The binder covers a largely helical surface of a Panacea domain-containing protein from Demequina. One part is a stretch rich in aromatic and aliphatic side chains near the C-terminus; the other is a helix that mixes nonpolar and charged groups. The binder is a three-helix miniprotein of 71 residues. Nothing here was assayed: all structures and effects on binding are model predictions.

Target sequence: MTDARDFDVAQRIYQKLGWVDSWKLQKLTYYAQAWSLAWTGRPIFADRLEAWADGPVAPTLFRVNKYGRDHIHDTRLPDADISRLEPNALAIVDEVVRFYGEFDKPALVNLTHGERPWRAAYQRGKNSLIESVDMYRFYSELAEIGGAVPSRPAMSVDVVNDDVFDAAFEAELPRWTRTLERLAQ

Starting binder sequence: MYEELIEELDEVIEYGKKHNLLTEVQLEVLEEMKEMVEALRDDPNSEKKDKKLEPIIDYLRRFLRRRARRR

Structure prediction before any mutation:
């Protein structure tokens, strides 16, 4: 997919909020990827996300955000280019900022600690990769339950869904149900 | 038998790949479900299979509903 980088997302977040604490920036960047996966099945960026002690971290962003951490409060990230963000990615980042931007750092840390993608990765070892498949599974189900979650923005989505495929898949489920019933006897 | 479910998952996965109807993470989810069913098939301890298969089928139903999201 994508030329976009984690620091392009972070640059958009700085554009929308001004300077924010570097750990808060990390969580917002994480949630942008999480909700992109949930709503579209596609990541915004290919950069790694890792489970650190204080929640999810993008290590590349951590390295390039030196002056944001060093109390200079610089919001210009080296090599960042917001134009790499496709319209759907911009809409997602903006909604993540709207929903999560009011949470303070401790609240975001606690929230991610309670969610399966971070917990599963952290149990494998500190700084372990957070799997995109775990993020897709968790946040797509969270969106389905509803409640205190971001609202899916209006988006133009390339055709990944197909009525023919969905009908064929749906036709197979009764066979799987019968198989399950036979196994239960 | 588990073989029938595994074959049906393979058919769905191959169809979705061939026609570009599944994203990379969606394919990965289906492959993981198939691997879980294969593990149940191959488990020498046969006393627990029903209870471990049912969640997999339930997840596949929810997966399909999610994909039907309109734009």
């Amino acid at each position: 997919m994508t030329d976009a980088r984690d620091f392009d997302v972070a640059q958009r977040i700085y554009q929308k909020l001004g300077w924010v604490d570097s750990w808060k920036l990390q969580k917002l960047t994480y949630y942008a990827q999480a909700w992109s996966l949930a709503w579209t099945g596609r990541p915004i960026f290919a950069d790694r996300l890792e489970a650190w002690a204080d929640g999810p971290v993008a290590p590349t962003l951590f390295r390039v955000n030196k002056y944001g951490r060093d109390h200079i409060h610089d919001t210009r990230l080296p090599d960042a280019d917001i134009s790499r963000l496709e319209p759907n990615a911009l809409a997602i980042v903006d909604e993540v900022v709207r929903f999560y931007g009011e949470f303070d750092k401790p609240a975001l840390v606690n929230l991610t600690h309670g969610e399966r993608p971070w917990r599963a990765a952290y149990q494998r070892g500190k700084n372990s990769l957070i799997e995109s498949v775990d993020m897709y599974r968790f946040y797509s189900e969270l969106a389905e339950i509803g409640g205190a979650v971001p609202s899916r923005p209006a988006m133009s989505v390339d055709v990944v869904n197909d009525d023919v495929f969905d009908a064929a898949f749906e036709a197979e489920l009764p066979r799987w149900t019968r198989t399950l019933e036979r196994l239960a006897q | 038998m588990y073989e029938e479910l595994i074959e049906e998952l393979d058919e769905v996965i191959e169809y979705g790949k061939k026609h570009n109807l599944l994203t990379e993470v969606q394919l990965e989810v289906l492959e993981e479900m198939k691997e879980m069913v294969e593990a149940l098939r191959d488990d020498p301890n046969s006393e627990k299979k029903d209870k471990k298969l049912e969640p997999i089928i339930d997840y596949l139903r929810r997966f399909l509903r999610r994909r039907a999201r309109r734009r």

The starting design is the current lead until a variant improves on it. Its first helix lies against the target's Phe165 and Trp176, its second against Val133, Tyr136 and Arg137, and its third reaches from Glu141 to Leu180. All substitutions are in the binder.

The first step puts proline in place of Glu8, tryptophan in place of Tyr59 and tyrosine in place of Leu60. Should these be adopted, the target is predicted to be held about equally tightly. Pro8 cannot keep the glutamate's hydrogen bond to target Trp176, but it removes a negative charge near Glu172. Trp59 meets target Tyr136 instead of Glu141, and Tyr60 leaves Trp176 to hydrogen-bond to the Phe169 backbone. Gains and losses may cancel, and the current lead stays.

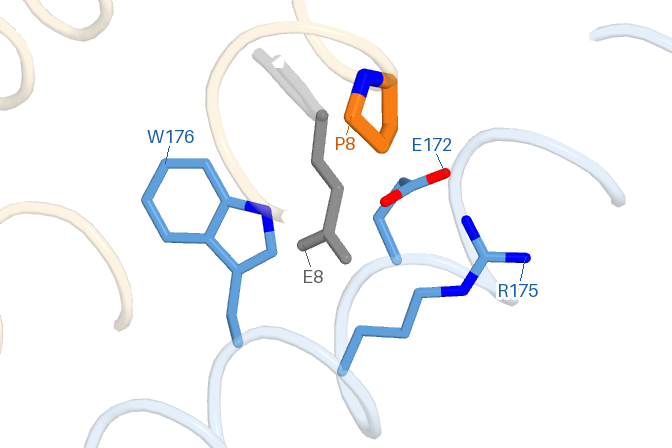
Proline in place of Glu8 near target Glu172, Arg175 and Trp176, with the old side chain gray, the new one orange and target residues blue. Only one of the repeated predictions is pictured each time, with dashes for its possible hydrogen bonds; the text follows the consensus of the predictions, so the two can differ.

Here is the call for valine in place of Glu32 and tryptophan in place of Met33: predicted binding is sharply down. The model cannot place the variant reliably. Glu32 forms a salt bridge with target Arg137, which valine cannot make, and tryptophan adds bulk where Met33 only grazes that arginine. Either could be responsible, and both are dropped.

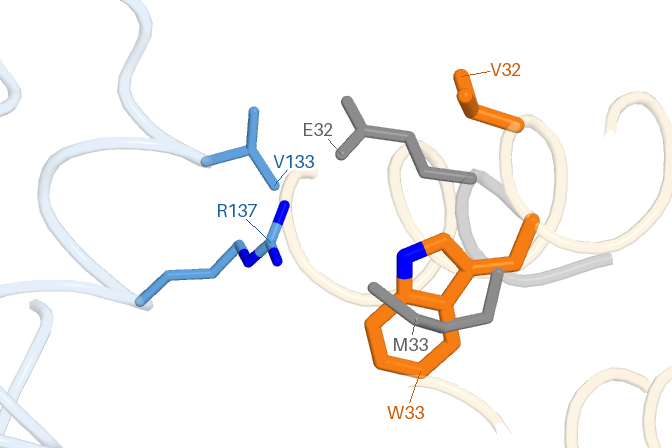
Valine in place of Glu32 and tryptophan in place of Met33, overlaid on the earlier pose near target Val133 and Arg137.

By the model's reckoning, the variant with phenylalanine in place of Leu60 and threonine in place of Arg61 is about as good a binder as the current lead. The binder shifts, and position 60 trades target Trp176 for Leu180, another nonpolar partner. The short threonine loses the arginine's hydrogen bond to target Thr177, while binder Glu11 gains a salt bridge with Arg175. Neither substitution is kept.

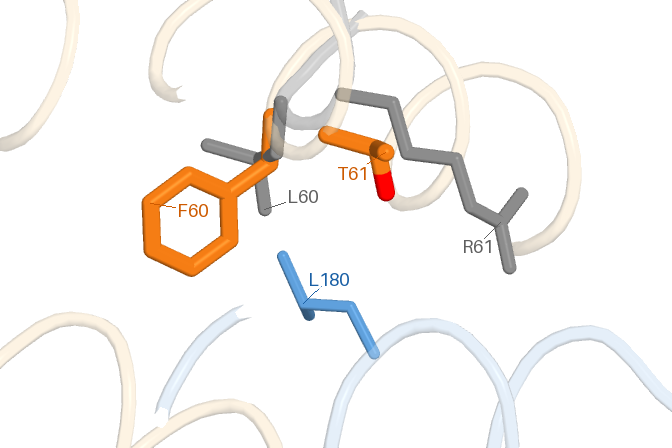
Phenylalanine in place of Leu60 and threonine in place of Arg61 near target Leu180, with the old binder overlaid on the new pose.

The next step examines tyrosine in place of Glu11, tyrosine in place of Leu21 and glutamate in place of Leu60, and the computed result is a large loss of binding. No dependable pose emerges, and the set is discarded. Leu60, which has accepted aromatic replacements, rests on target Trp176, where a charge is plausibly costly. Enlarging Leu21 against target Phe165 may also matter.

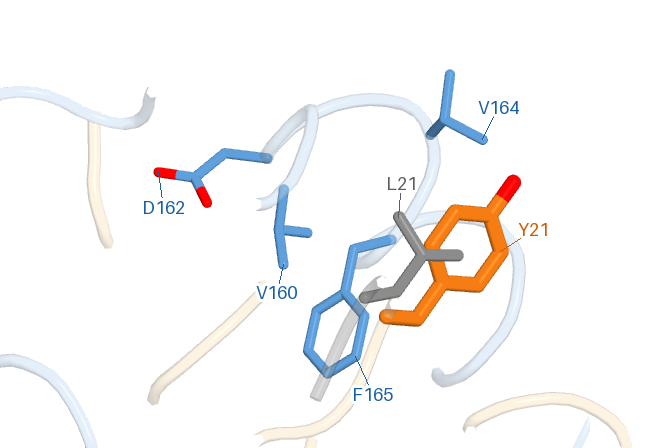
Tyrosine in place of Leu21, near target Val160, Asp162, Val164 and Phe165.

Should the binder take leucine in place of Gln26, phenylalanine in place of Glu28 and alanine in place of Arg65, the target is expected to be held far more weakly. The variant's position is uncertain. Leucine cannot reproduce the hydrogen bond from Gln26 to target Tyr136, and phenylalanine may crowd Val133; Arg65 has no persistent contact to lose. The current lead is unchanged.

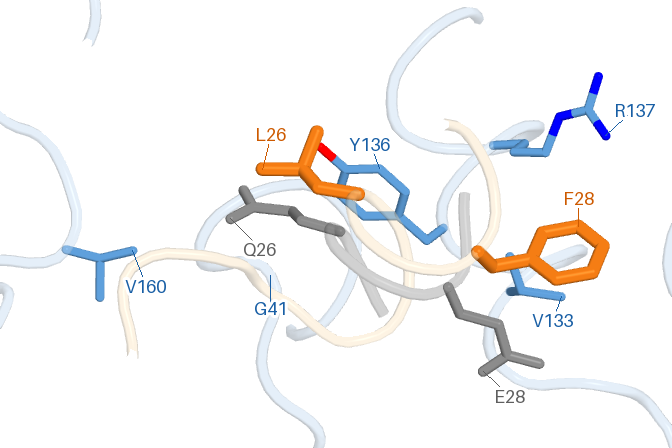
Leucine in place of Gln26 and phenylalanine in place of Glu28, overlaid on the earlier pose near target Val133, Tyr136 and Arg137.

For phenylalanine in place of Leu21 and tyrosine in place of Leu22, the call is that modelled binding is far down. Both loop leucines lie against target Phe165, and with rings in their stead the model finds no convincing arrangement. Neither is kept. An aromatic residue at position 21 has now accompanied two large losses, which suggests limited room, although it is never tested alone.

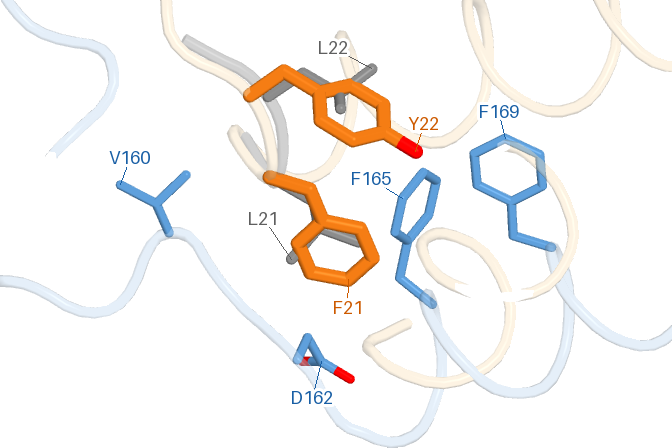
Phenylalanine in place of Leu21 and tyrosine in place of Leu22, overlaid on the earlier pose near target Phe165 and Phe169.

With isoleucine in place of Leu5 and methionine in place of Phe63, the model reckons the variant a much weaker binder than the current lead. It yields no trustworthy pose and is set aside. Leu5 contacts target Trp176 and Phe63 contacts Phe169, but both replacements remain hydrophobic, so these contacts do not readily explain so large a loss.

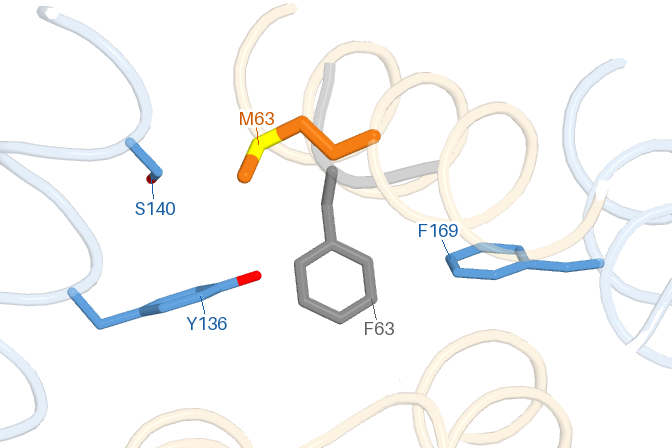
Methionine in place of Phe63, overlaid on the earlier pose near target Tyr136, Ser140 and Phe169.

Binding is next examined with phenylalanine in place of Leu22, glutamate in place of Met36 and leucine in place of Phe63, and the predicted result is a gain. Glu36 forms a salt bridge with target Arg137 from a position that had no steady partner. The binder shifts: positions 22 and 63 give up target Phe165 and Phe169, while binder Glu11 pairs with Arg175 and hydrogen-bonds to Trp176. The added charge pair is an attractive explanation, but is not isolated. This variant becomes the current lead.

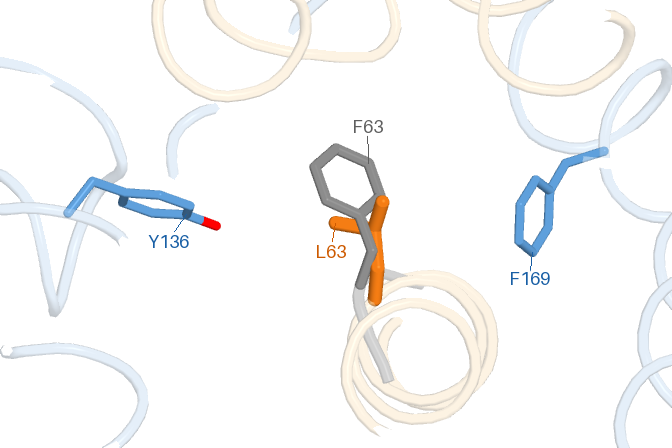
Leucine in place of Phe63, near target Tyr136 and Phe169.

Should lysine be adopted in place of Glu32, aspartate in place of Glu36 and methionine in place of Leu64, the predicted hold on the target is much weaker. Both salt bridges to target Arg137 disappear, presumably because lysine has the same charge as arginine and aspartate has less reach than glutamate. Met64 also exchanges target Trp176 for Phe169. The current lead stands, and both variants lacking Glu32 have fared much worse.

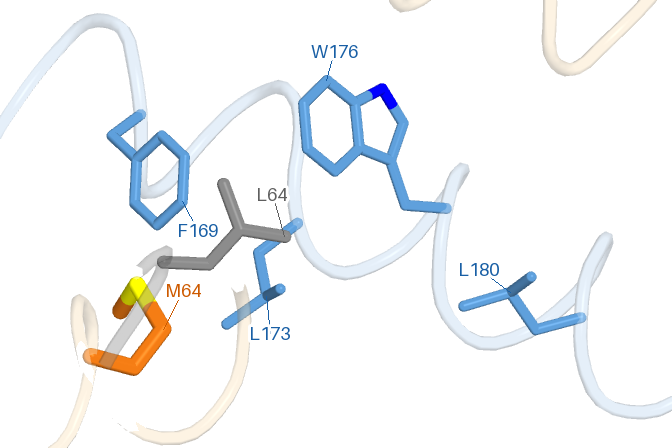
Methionine in place of Leu64, near target Phe169, Leu173, Trp176 and Leu180.

Here is the call for histidine in place of Arg62, leucine in place of Arg67 and asparagine in place of Arg71: computed binding is essentially flat. His62 still meets target Glu144 and Leu67 still meets Phe169, while Asn71 touches Phe165. In the current lead these arginines form no salt bridges with the target, which may be why their charge is dispensable. None of the substitutions is carried forward.

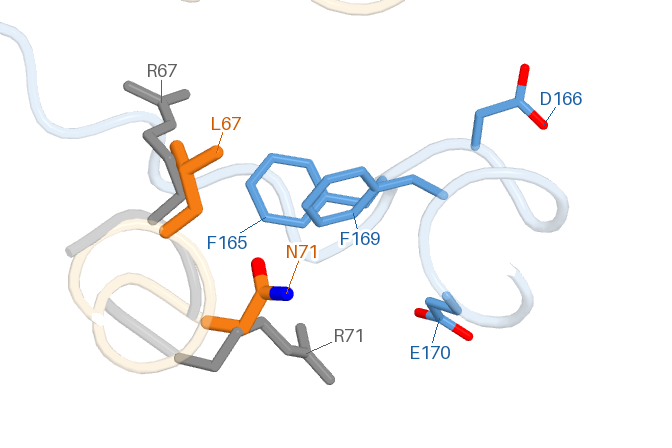
Leucine in place of Arg67 and asparagine in place of Arg71, near target Phe165, Asp166, Phe169 and Glu170.

By the model's reckoning, a variant with isoleucine in place of Val12, phenylalanine in place of Val25 and glutamine in place of Ile57 binds far more weakly than the current lead. It cannot be positioned with confidence and is dropped. Val25 sits against target Leu37 and Tyr136, where a ring may not fit, and glutamine brings a polar group to the nonpolar Leu183 and Ala184. The change at Val12, beside target Trp176, is chemically the mildest.

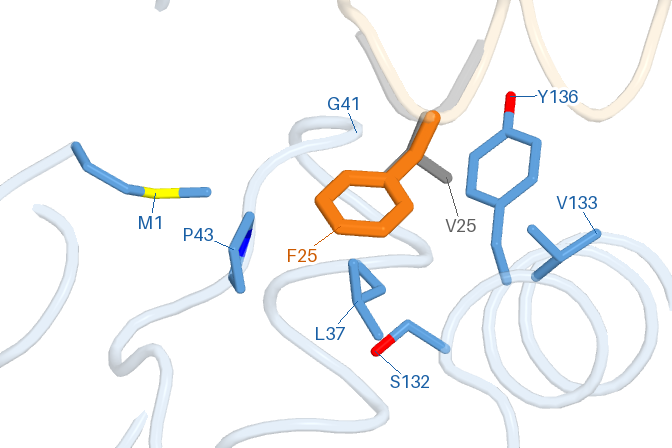
Phenylalanine in place of Val25, near target Leu37, Gly41, Ser132, Val133 and Tyr136.

The following step examines alanine in place of Val37 and glutamate in place of Tyr59, and the result is a predicted gain in binding. Position 59 gives up packing and a hydrogen bond with target Tyr136 for a salt bridge with Arg137, whose guanidinium group can engage several carboxylates. Position 37 has no lasting target contact in either form, so Glu59 is the likelier cause, though an indirect effect of alanine is possible. Both enter the current lead.

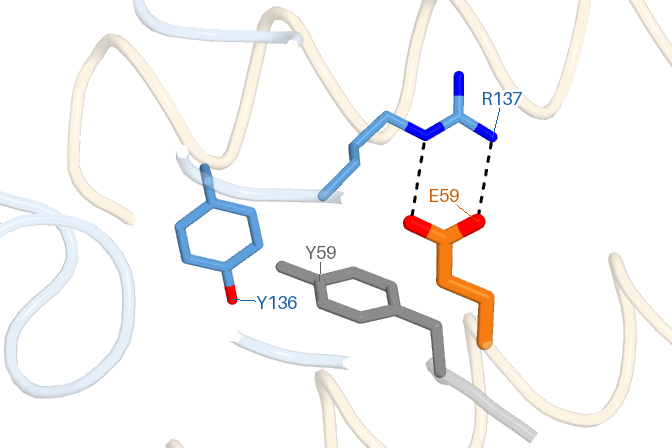
Glutamate in place of Tyr59, near target Tyr136 and Arg137.

Should phenylalanine go in place of Val29 and valine in place of Ala68, the target is expected to be held more weakly. Phe29 retains target Tyr136 and Arg137 but loses Val133, and Val68 moves from Phe169 to Leu173. Binder Arg66 also loses a hydrogen bond to the backbone of target Ser140. The larger side chains may hinder a close fit, and neither is retained.

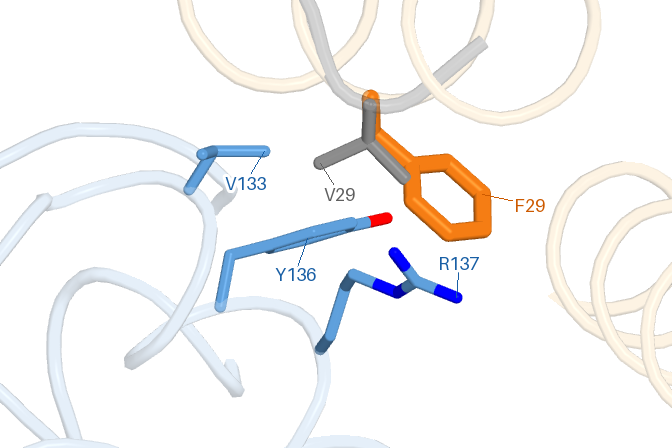
Phenylalanine in place of Val29, near target Val133, Tyr136 and Arg137.

For tyrosine in place of His19 and alanine in place of Val29, the call is that predicted binding is up. Tyr19 keeps target Ala168 and extends its ring to Phe165. Ala29 loses target Val133 just as phenylalanine did, so that contact alone does not separate the outcomes; a small residue may let the helix settle against Tyr136 and Arg137. Binder Glu8 also gains a hydrogen bond to target Thr179. Credit cannot be divided between the substitutions, and both join the current lead.

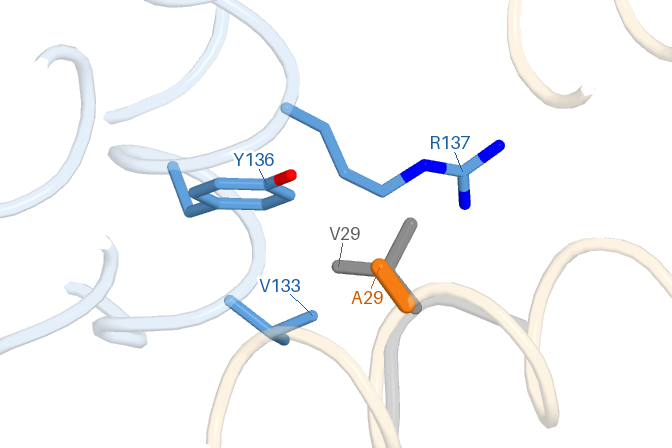
Alanine in place of Val29, near target Val133, Tyr136 and Arg137.

With isoleucine in place of Val12, lysine in place of Glu54 and leucine in place of Arg61, the model reckons the variant about as good a binder as the current lead. Ile12 keeps target Trp176, suggesting that it was not the main cause of the earlier loss. Lys54 only brushes target Ala184. Leu61 spreads over target Thr177, Leu180 and Glu181, but binder Glu8 loses its hydrogen bond to Thr179. The substitutions are not adopted.

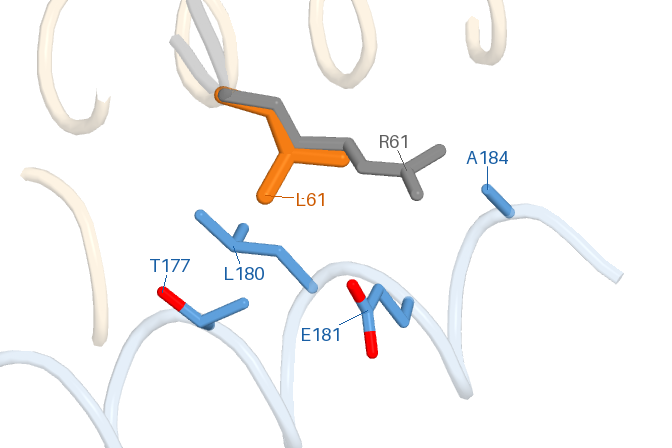
Leucine in place of Arg61, near target Thr177, Leu180, Glu181 and Ala184.

The best design overall therefore differs from the start by Tyr19, Phe22, Ala29, Glu36, Ala37, Glu59 and Leu63. Its predicted binding is far better, and its interface is modelled with confidence.

Final binder sequence: MYEELIEELDEVIEYGKKYNLFTEVQLEALEEMKEEAEALRDDPNSEKKDKKLEPIIDELRRLLRRRARRR

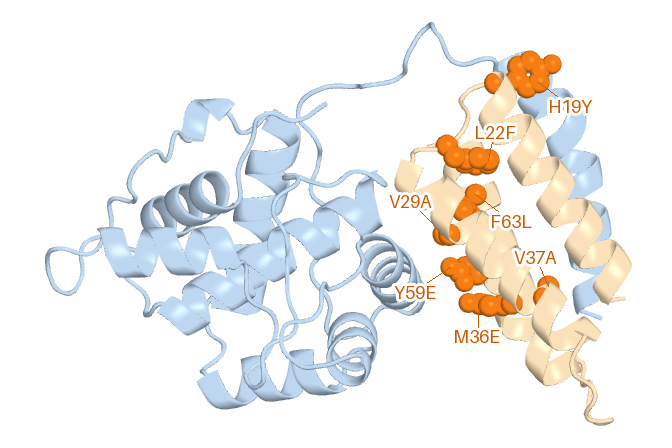
The whole final complex, with the target pale blue, the binder pale orange and the side chains that differ from the start as orange spheres.

The predictions favor a binder that surrounds target Arg137 with glutamates, here at positions 32, 36 and 59, and presents compact side chains at 25 and 29 to the surface around Tyr136. They favor nonpolar cover for the target's C-terminal stretch: Tyr19 on Phe165, Leu21 and Ala68 on Phe169, Val12, Tyr15 and Leu64 on Trp176, and Leu5, Ile57 and Leu60 on Leu180 or Leu183. Complementary charges border this patch, with binder Glu4 and Glu11 meeting target Arg182 and Arg175, while binder positions 61, 62 and 67 appear tolerant. With the caution that every step combined substitutions, the predictions disfavor removing, shortening or reversing the acidic side chains facing Arg137, aromatic bulk at 21, 25 or 29, glutamine at 57 and a negative charge at 60.